# Recognising a PRC-barrel domain with a minibinder

An isoleucine sits in a strikingly greasy loop of the PRC-barrel domain-containing protein from *Pararhodobacter zhoushanensis*, the target of a 69-residue minibinder. Every structure and effect described here is computed, and none comes from a binding experiment.

Target sequence: MAEHSSTLVSASDVTGATVYGPDESKIGSIDRVMIDKTTGKVAYAIMSFGAILVGLGGQERPVPWGALRYDPSLGGFRTDVTQQQLADAPETKERWQNDRDWEERTHLSFGLAPYWA

Starting binder: GKLVTLKEFKEFLKENFGDEAKELIEFLEKKVKKYEGYSFFFIPAKVIKAIKNPDTLKIFIDAIKKLNQ

In silico complex, binder last:
């Protein structure tokens, strides 16, 4: 009997994982995830991007988990998210995780239904 | 914080400063080469608001080069 493909990835394989675009170029890495504590689902990856200008801050972005797909052949994640989608996403703000309107607009800007729906 | 793409930032520099921004643009392009295989680059949008004239551009260049040696 053939073994099934695992749907699991360890948390240690998510943190620090490279995220790749459609051409397999690197777009950034996952710093950490945000888990919905009521359901156990991962809601966002907090992505970091190459910091060409150190000292400016603000070069990380919450990305809805549904935008990322783990790919064991790359040892990382794939995404179809574009650079412009990241630039145009709602501005990250203090306490964004407590603002359902912001979260909804963010998911919609990536073409995704909210994780809580 | 709002981000702009590196392309947008370079366009802002060229449109507003022309040759006075050449040094910064070359510095940015050199930094991009150090990130071999990467395709996404951003600048915080607040930087555009801080660079208002040639004097503030020079101050920014000097600070950034010091921090990013």
């Amino acid at each position: 009997m053939a073994e099934h493909s695992s749907t699991l990835v360890s948390a240690s394989d998510v943190t620090g994982a490279t995220v790749y675009g459609p051409d397999e170029s690197k777009i950034g890495s996952i710093d950490r995830v945000m888990i919905d504590k009521t359901t156990g689902k991962v809601a966002y990856a907090i992505m970091s991007f190459g910091a060409i200008l150190v000292g400016l801050g603000g070069q990380e972005r919450p990305v809805p988990w549904g935008a990322l797909r783990y790919d064991p052949s790359l040892g990382g994640f794939r995404t179809d998210v574009t650079q412009q989608q990241l630039a145009d996403a709602p501005e990250t703000k203090e306490r964004w995780q407590n603002d359902r309107d912001w979260e909804e607009r963010t998911h919609l800007s990536f073409g995704l239904a909210p994780y809580w729906a | 914080g709002k981000l702009v793409t590196l392309k947008e930032f370079k366009e802002f520099l060229k449109e507003n400063f022309g040759d006075e921004a050449k040094e910064l643009i070359e510095f940015l392009e050199k930094k991009v080469k150090k990130y071999e295989g990467y395709s996404f680059f951003f600048i915080p949008a607040k930087v555009i608001k801080a660079i208002k004239n040639p004097d503030t551009l020079k101050i920014f260049i000097d600070a950034i080069k010091k921090l990013n040696q």

That isoleucine is target I52, followed by L53, V54 and L56. The site also includes strand residues S25 to G28, F49, Q59 and R61, and a partly helical stretch from V81 to E91. Each design mutates the incumbent, the best binder so far, and is compared with it. Mutations always refer to the binder.

## 1. K31E and Y38W

K31E with Y38W is predicted to strengthen binding. In the binder's central loop, Y38 rests against target K26, whereas the broader tryptophan also covers I27, G28, F49 and G50. That added coverage is the likelier cause, since helical position 31 contacts target I52 with either charge. Both mutations enter the incumbent.

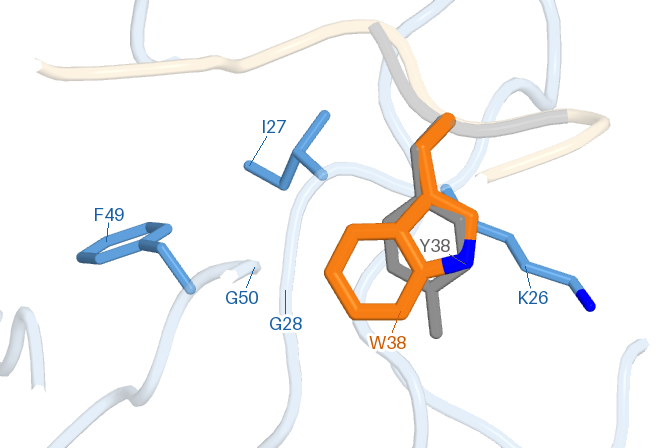
Y38W beside target K26, I27, G28, F49 and G50, with the old side chain gray, the new one orange and target residues blue. These views use one predicted model apiece and draw its polar contacts as dashes; the text counts only contacts that most of the models share.

## 2. K2G, L6F, F40Y and D55K

The predicted effect of K2G, L6F, F40Y and D55K is positive. Y40 keeps the phenylalanine's contacts with target I27, T82, Q83 and L86 and adds hydrogen bonds to the backbone of V81 and Q83. Position 2 largely releases target E91, while binder G1 gains backbone hydrogen bonds with target A87, D88 and A89, perhaps because a neighbouring glycine frees the terminus. F6 meets target I52 as leucine did, and position 55 stays off the interface. All are kept, with credit shared.

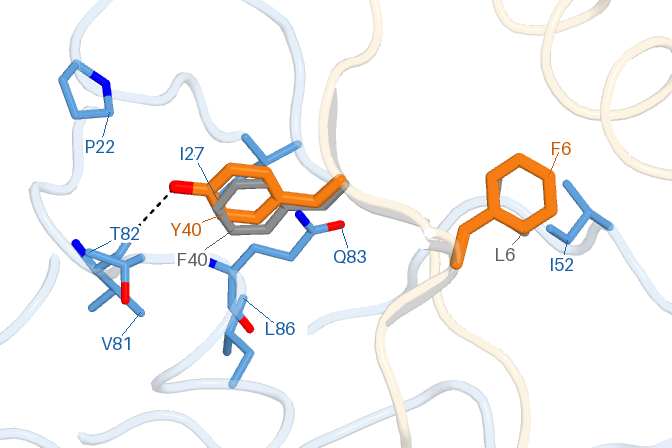
F40Y and L6F with target I27, I52, V81, T82, Q83 and L86.

## 3. Y35A, Y40F, F42W and K46I

Y35A, Y40F, F42W and K46I are predicted to impair binding severely. No reliable complex emerges, so only the incumbent's contacts offer clues. The mutations remove Y40's hydroxyl and the Y35 ring lying along target G50 to I52. Tryptophan may also crowd the space F42 fills among target F49, Q83, L86 and A87.

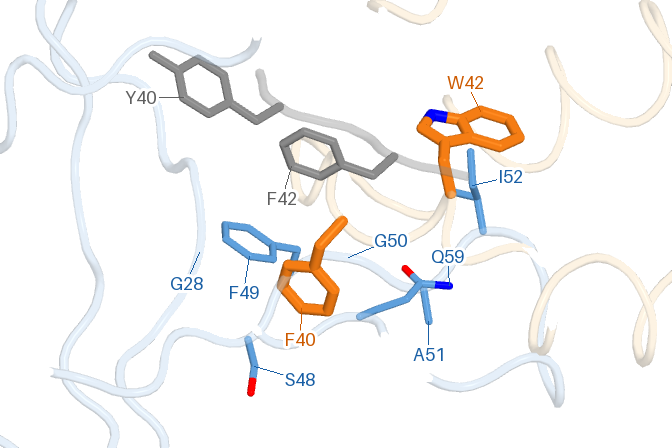
Y40F and F42W, overlaid on the incumbent's pose, near target F49, G50, I52 and Q59.

## 4. F6M, F27Y, Y35V and F60M

F6M, F27Y, Y35V and F60M bring a large predicted loss. M6 and V35 only graze target I52, M60 leaves target L53, and Y27 offers little in exchange. Thinner packing around the hydrophobic loop is a plausible explanation.

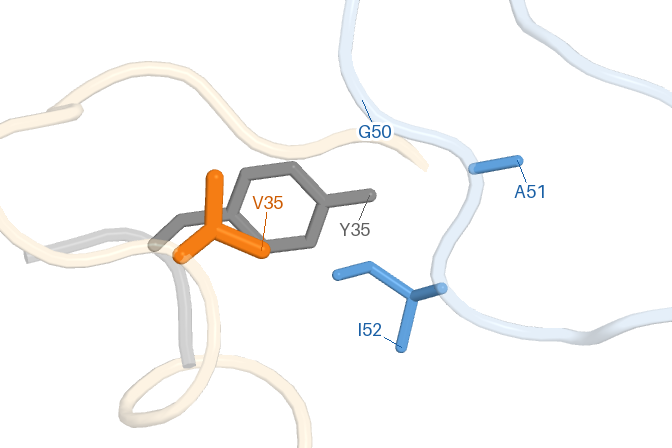
Y35V beside target G50, A51 and I52.

## 5. E31N, Y35F, W38F and S39E

E31N, Y35F, W38F and S39E are expected to hurt considerably. F35 lacks the hydroxyl that bonds to target A51, F38 falls short of target F49, and E39 gives up serine's hydrogen bond to target S25. Binder G37 also loses its backbone bond with target K26, suggesting a poorer fit between loop and strand.

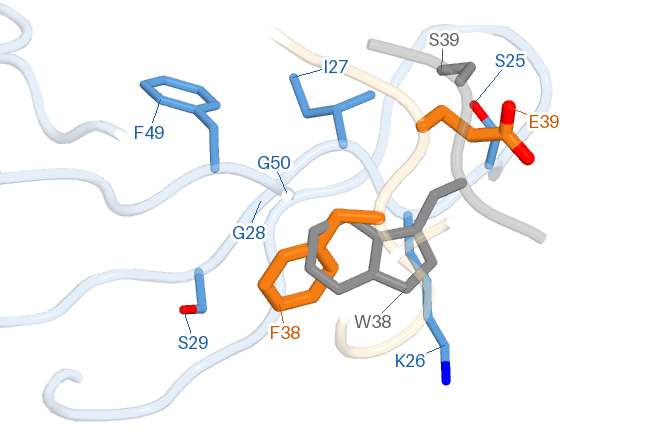
W38F and S39E against target S25 to S29, F49 and G50.

## 6. F6M and F41M

Together, F6M and F41M are predicted to weaken binding sharply. Both phenylalanines press on target I52 and neither methionine does, although M41 retains the backbone hydrogen bond to target Q83. Binder Y35 loses its hold on I52 too. Flexible chains seem to enclose the isoleucine less well than rigid rings.

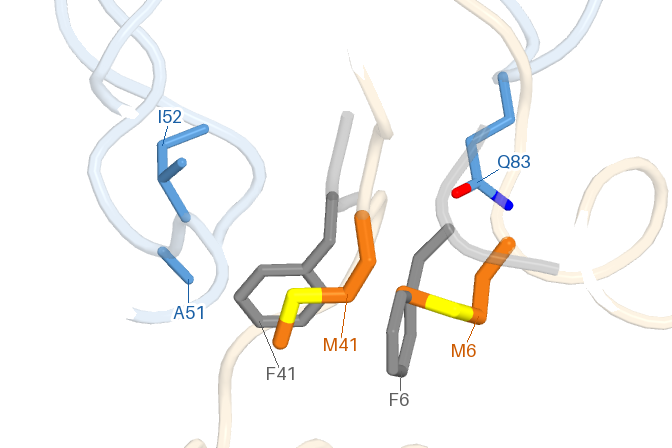
F41M and F6M with target A51, I52 and Q83.

## 7. L3S and W38L

For L3S with W38L, the predicted effect is strongly negative, and the binder's placement becomes uncertain. Serine shortens the strand residue that leans on target R61, and leucine cannot offer tryptophan's broad face to target K26, G28 and F49. Either reduction could be responsible.

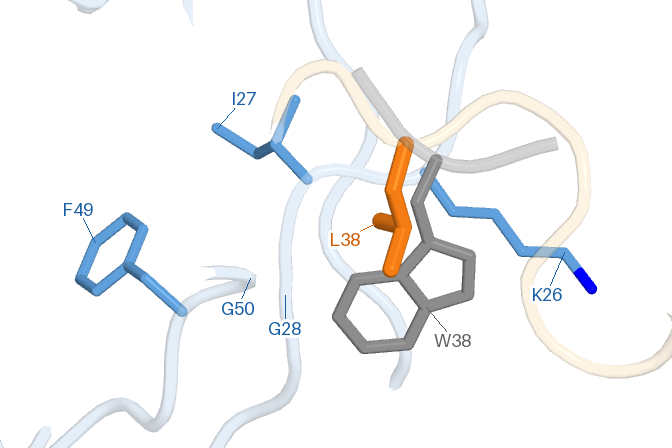
W38L beside target K26, I27, G28, F49 and G50.

## 8. G2H, F6M, Y35D and P44N

G2H, F6M, Y35D and P44N give a steep predicted loss, with no dependable binding geometry. Target I52 is deprived of aromatic partners and offered a carboxylate, which is costly to bury. Replacing the binder's glycine and proline may also alter its backbone.

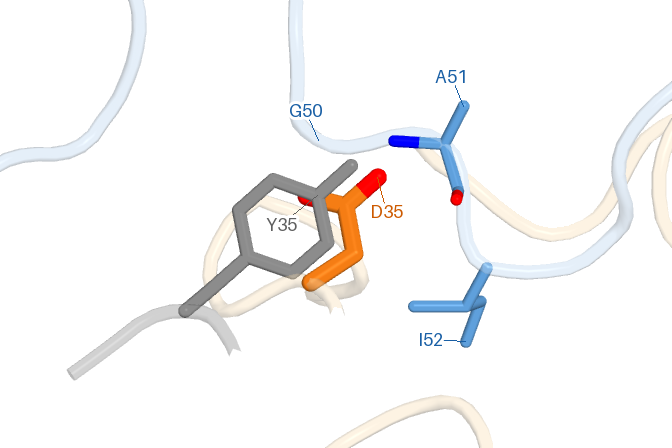
Y35D, overlaid on the incumbent's pose, near target G50, A51 and I52.

## 9. L3Y, V32A, Y40L and F42M

L3Y, V32A, Y40L and F42M are expected to hurt badly. The complex is too uncertain to interpret, but the rings at 40 and 42, which both rest on target Q83 and L86, are gone. Alanine also offers target I52 less surface than V32.

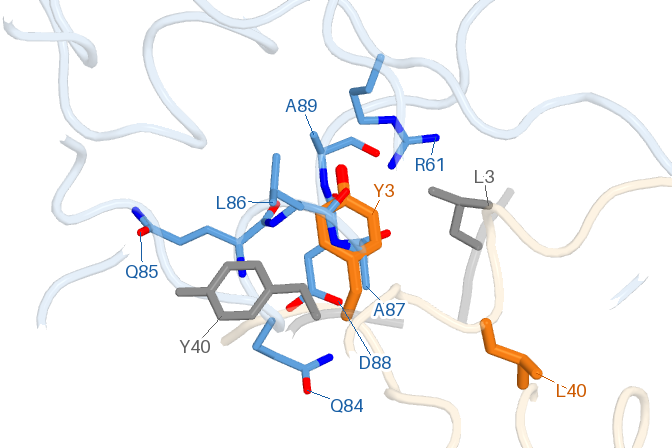
L3Y and Y40L, overlaid on the incumbent's pose, near target R61 and Q84 to A89.

## 10. L3G, F27Y, E31H and Y40K

L3G, F27Y, E31H and Y40K are predicted to impair binding greatly, leaving no credible docking. Glycine removes the side chain facing target R61. Lysine puts a charge where Y40 fits against target I27 and L86, probably a poor match for those nonpolar residues.

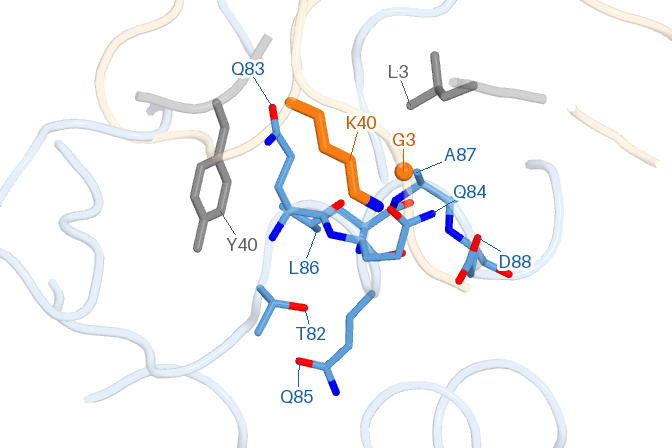
Y40K and L3G, overlaid on the incumbent's pose, near target T82 to D88.

## 11. L3S, F6Y, V32E and F41L

The predicted effect of L3S, F6Y, V32E and F41L is heavily negative, and the binder finds no settled position. Residues 6, 32 and 41 all contact target I52 in the incumbent. Adding a hydroxyl and a charge while removing a ring plausibly spoils that hydrophobic enclosure.

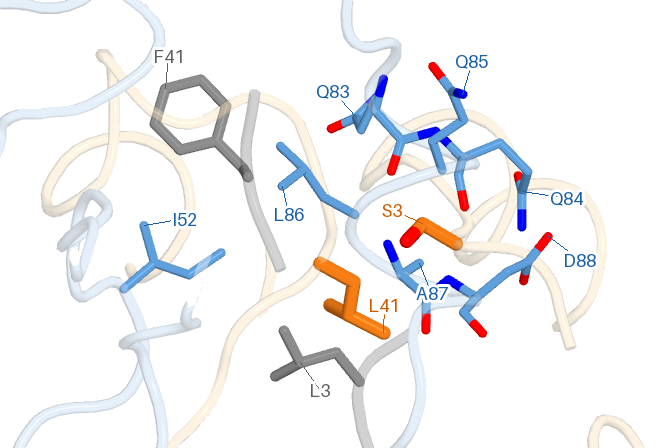
F41L and L3S, overlaid on the incumbent's pose, near target I52 and Q83 to D88.

## 12. K33E and Y35K

K33E and Y35K are predicted to improve binding. K35 still touches target I52, presumably through its hydrocarbon stem, but surrenders tyrosine's contacts with G50 and A51. Position 33 remains outside the interface. Elsewhere, binder F27 and E31 gain target L53, while L28 loses it and W38 loses target F49.

These exchanges do not clearly explain the result, but they show that position 35 can do without a ring or a bond to A51. Both mutations are carried forward.

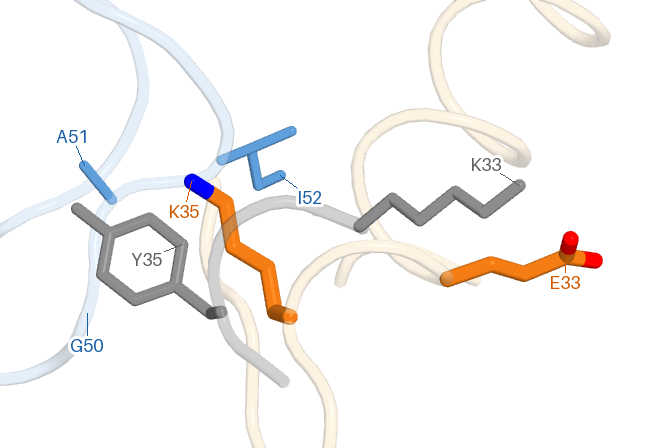
Y35K and K33E with target G50, A51 and I52.

## 13. G2K, L3A, K35D and F42V

G2K, L3A, K35D and F42V produce a major predicted loss and no trustworthy complex. Shorter side chains replace those reaching target Q59 and R61 (from position 3), I52 (from 35) and F49 and L86 (from 42). Any of these could leave a gap.

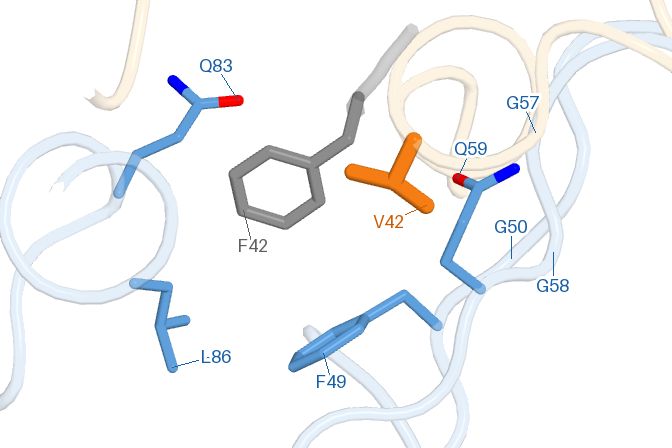
F42V, overlaid on the incumbent's pose, near target F49, Q59, Q83 and L86.

## 14. G2S, L3Q, L28F and F42Y

G2S, L3Q, L28F and F42Y are predicted to weaken binding markedly, with the docking unresolved. Tyrosine's hydroxyl may lack room or a partner near target F49 and L86. The design also makes position 3 polar and enlarges the residue against target L56, so the cause is ambiguous.

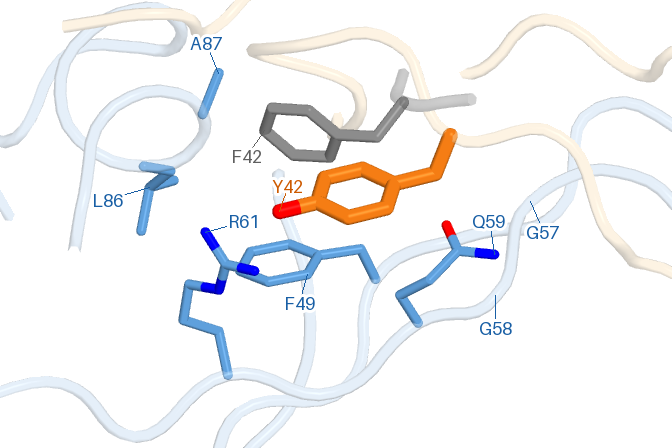
F42Y, overlaid on the incumbent's pose, near target F49, Q59, R61, L86 and A87.

## 15. L3M, F12Y, F27W and L67A

L3M, F12Y, F27W and L67A yield a predicted gain. M3 keeps leucine's contacts with target Q59 and R61 and extends to L86 and A87, suggesting that a long, pliable hydrophobic chain suits this spot. W27 stays on target L53, while positions 12 and 67 make little or no contact. Binder L28 regains target L53, though G1 loses its bond to D88. The whole set joins the incumbent.

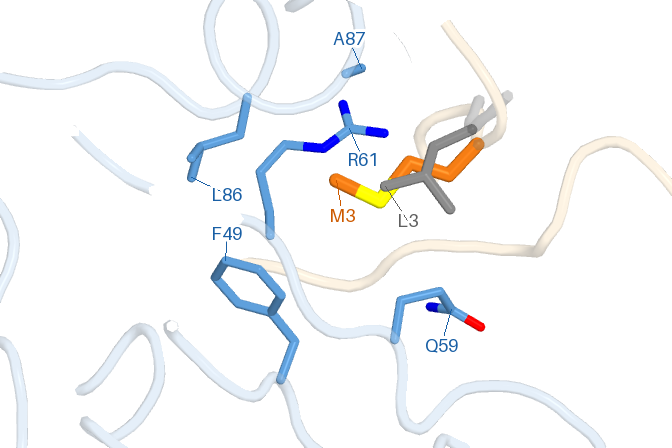
L3M among target F49, Q59, R61, L86 and A87.

## 16. G1A, L28R, E31L and F41L

G1A, L28R, E31L and F41L are expected to hurt greatly, and no convincing interface forms. Arginine brings charge to the position facing target L53 and L56, and target I52 loses the F41 ring. Alanine may also hinder the terminal backbone bonds to target R61, A87 and A89.

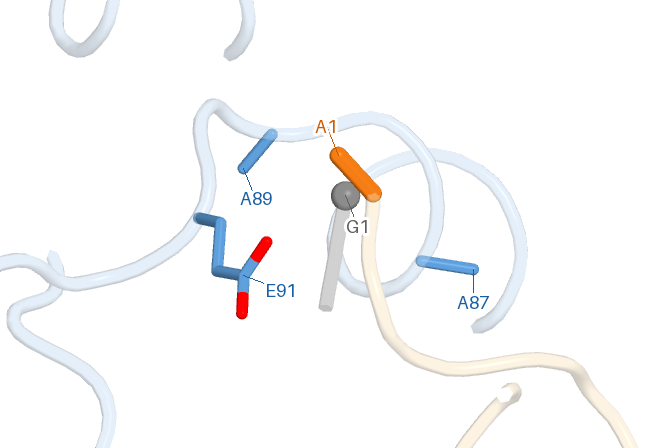
G1A near target A87, A89 and E91.

## 17. G1F and Y40M

G1F with Y40M has a strongly negative predicted effect, leaving the binding mode undefined. A bulky first residue may obstruct the terminus's close approach, and methionine cannot reproduce tyrosine's hydrogen bonds to target V81 and Q83.

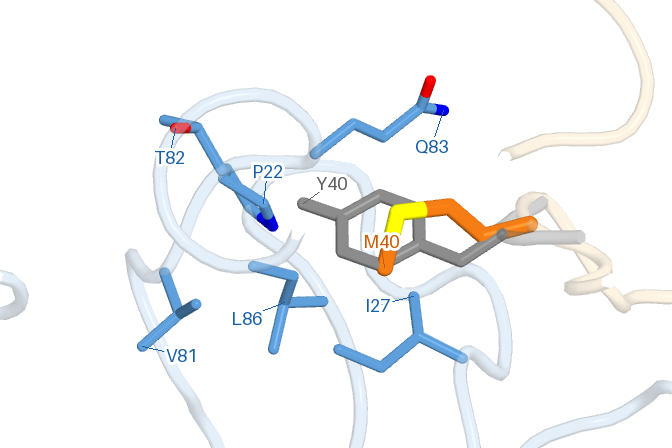
Y40M among target P22, I27, V81, T82, Q83 and L86.

## What the target favors

Design 15 is the best overall and also carries the mutations of designs 1, 2 and 12. It has a confidently modelled interface and is predicted to bind far better than the starting binder.

Final binder: GGMVTFKEFKEYLKENFGDEAKELIEWLEKEVEKKEGWSYFFIPAKVIKAIKNPKTLKIFIDAIKKANQ

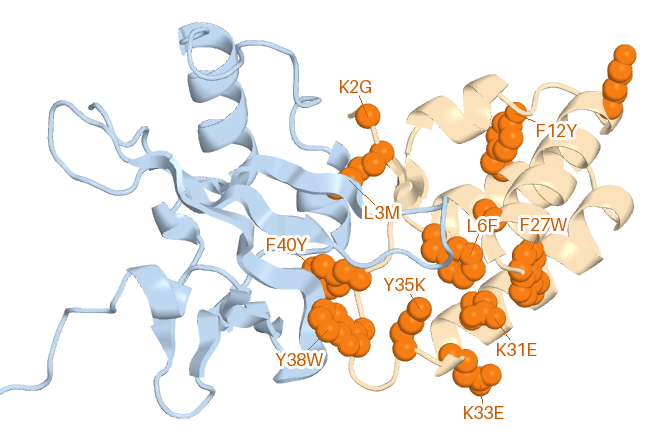
The final complex, with the target pale blue, the binder pale orange and side chains that differ from the start as orange spheres.

Because mutations came in groups, individual preferences are inferences. The predictions favor a nonpolar enclosure for target I52, built from binder F6, V32 and F41, with lysine accepted at 35. W27 and L28 continue this surface over target L53 and L56.

In the binder's central loop, they favor tryptophan at 38 over target K26 to G28, serine at 39 to bond with target S25, and tyrosine at 40 to combine packing with hydrogen bonds to the target backbone. The following strand is best served by phenylalanine at 42, against target F49 and L86. At the N terminus, glycines at 1 and 2 accompany close backbone pairing, and methionine at 3 spans target R61 and A87.

The predictions argue against bulk at position 1, small or polar residues at 3, charge at 28 or 32, and replacing the aromatic residues at 6, 38, 40, 41 and 42, even with other rings.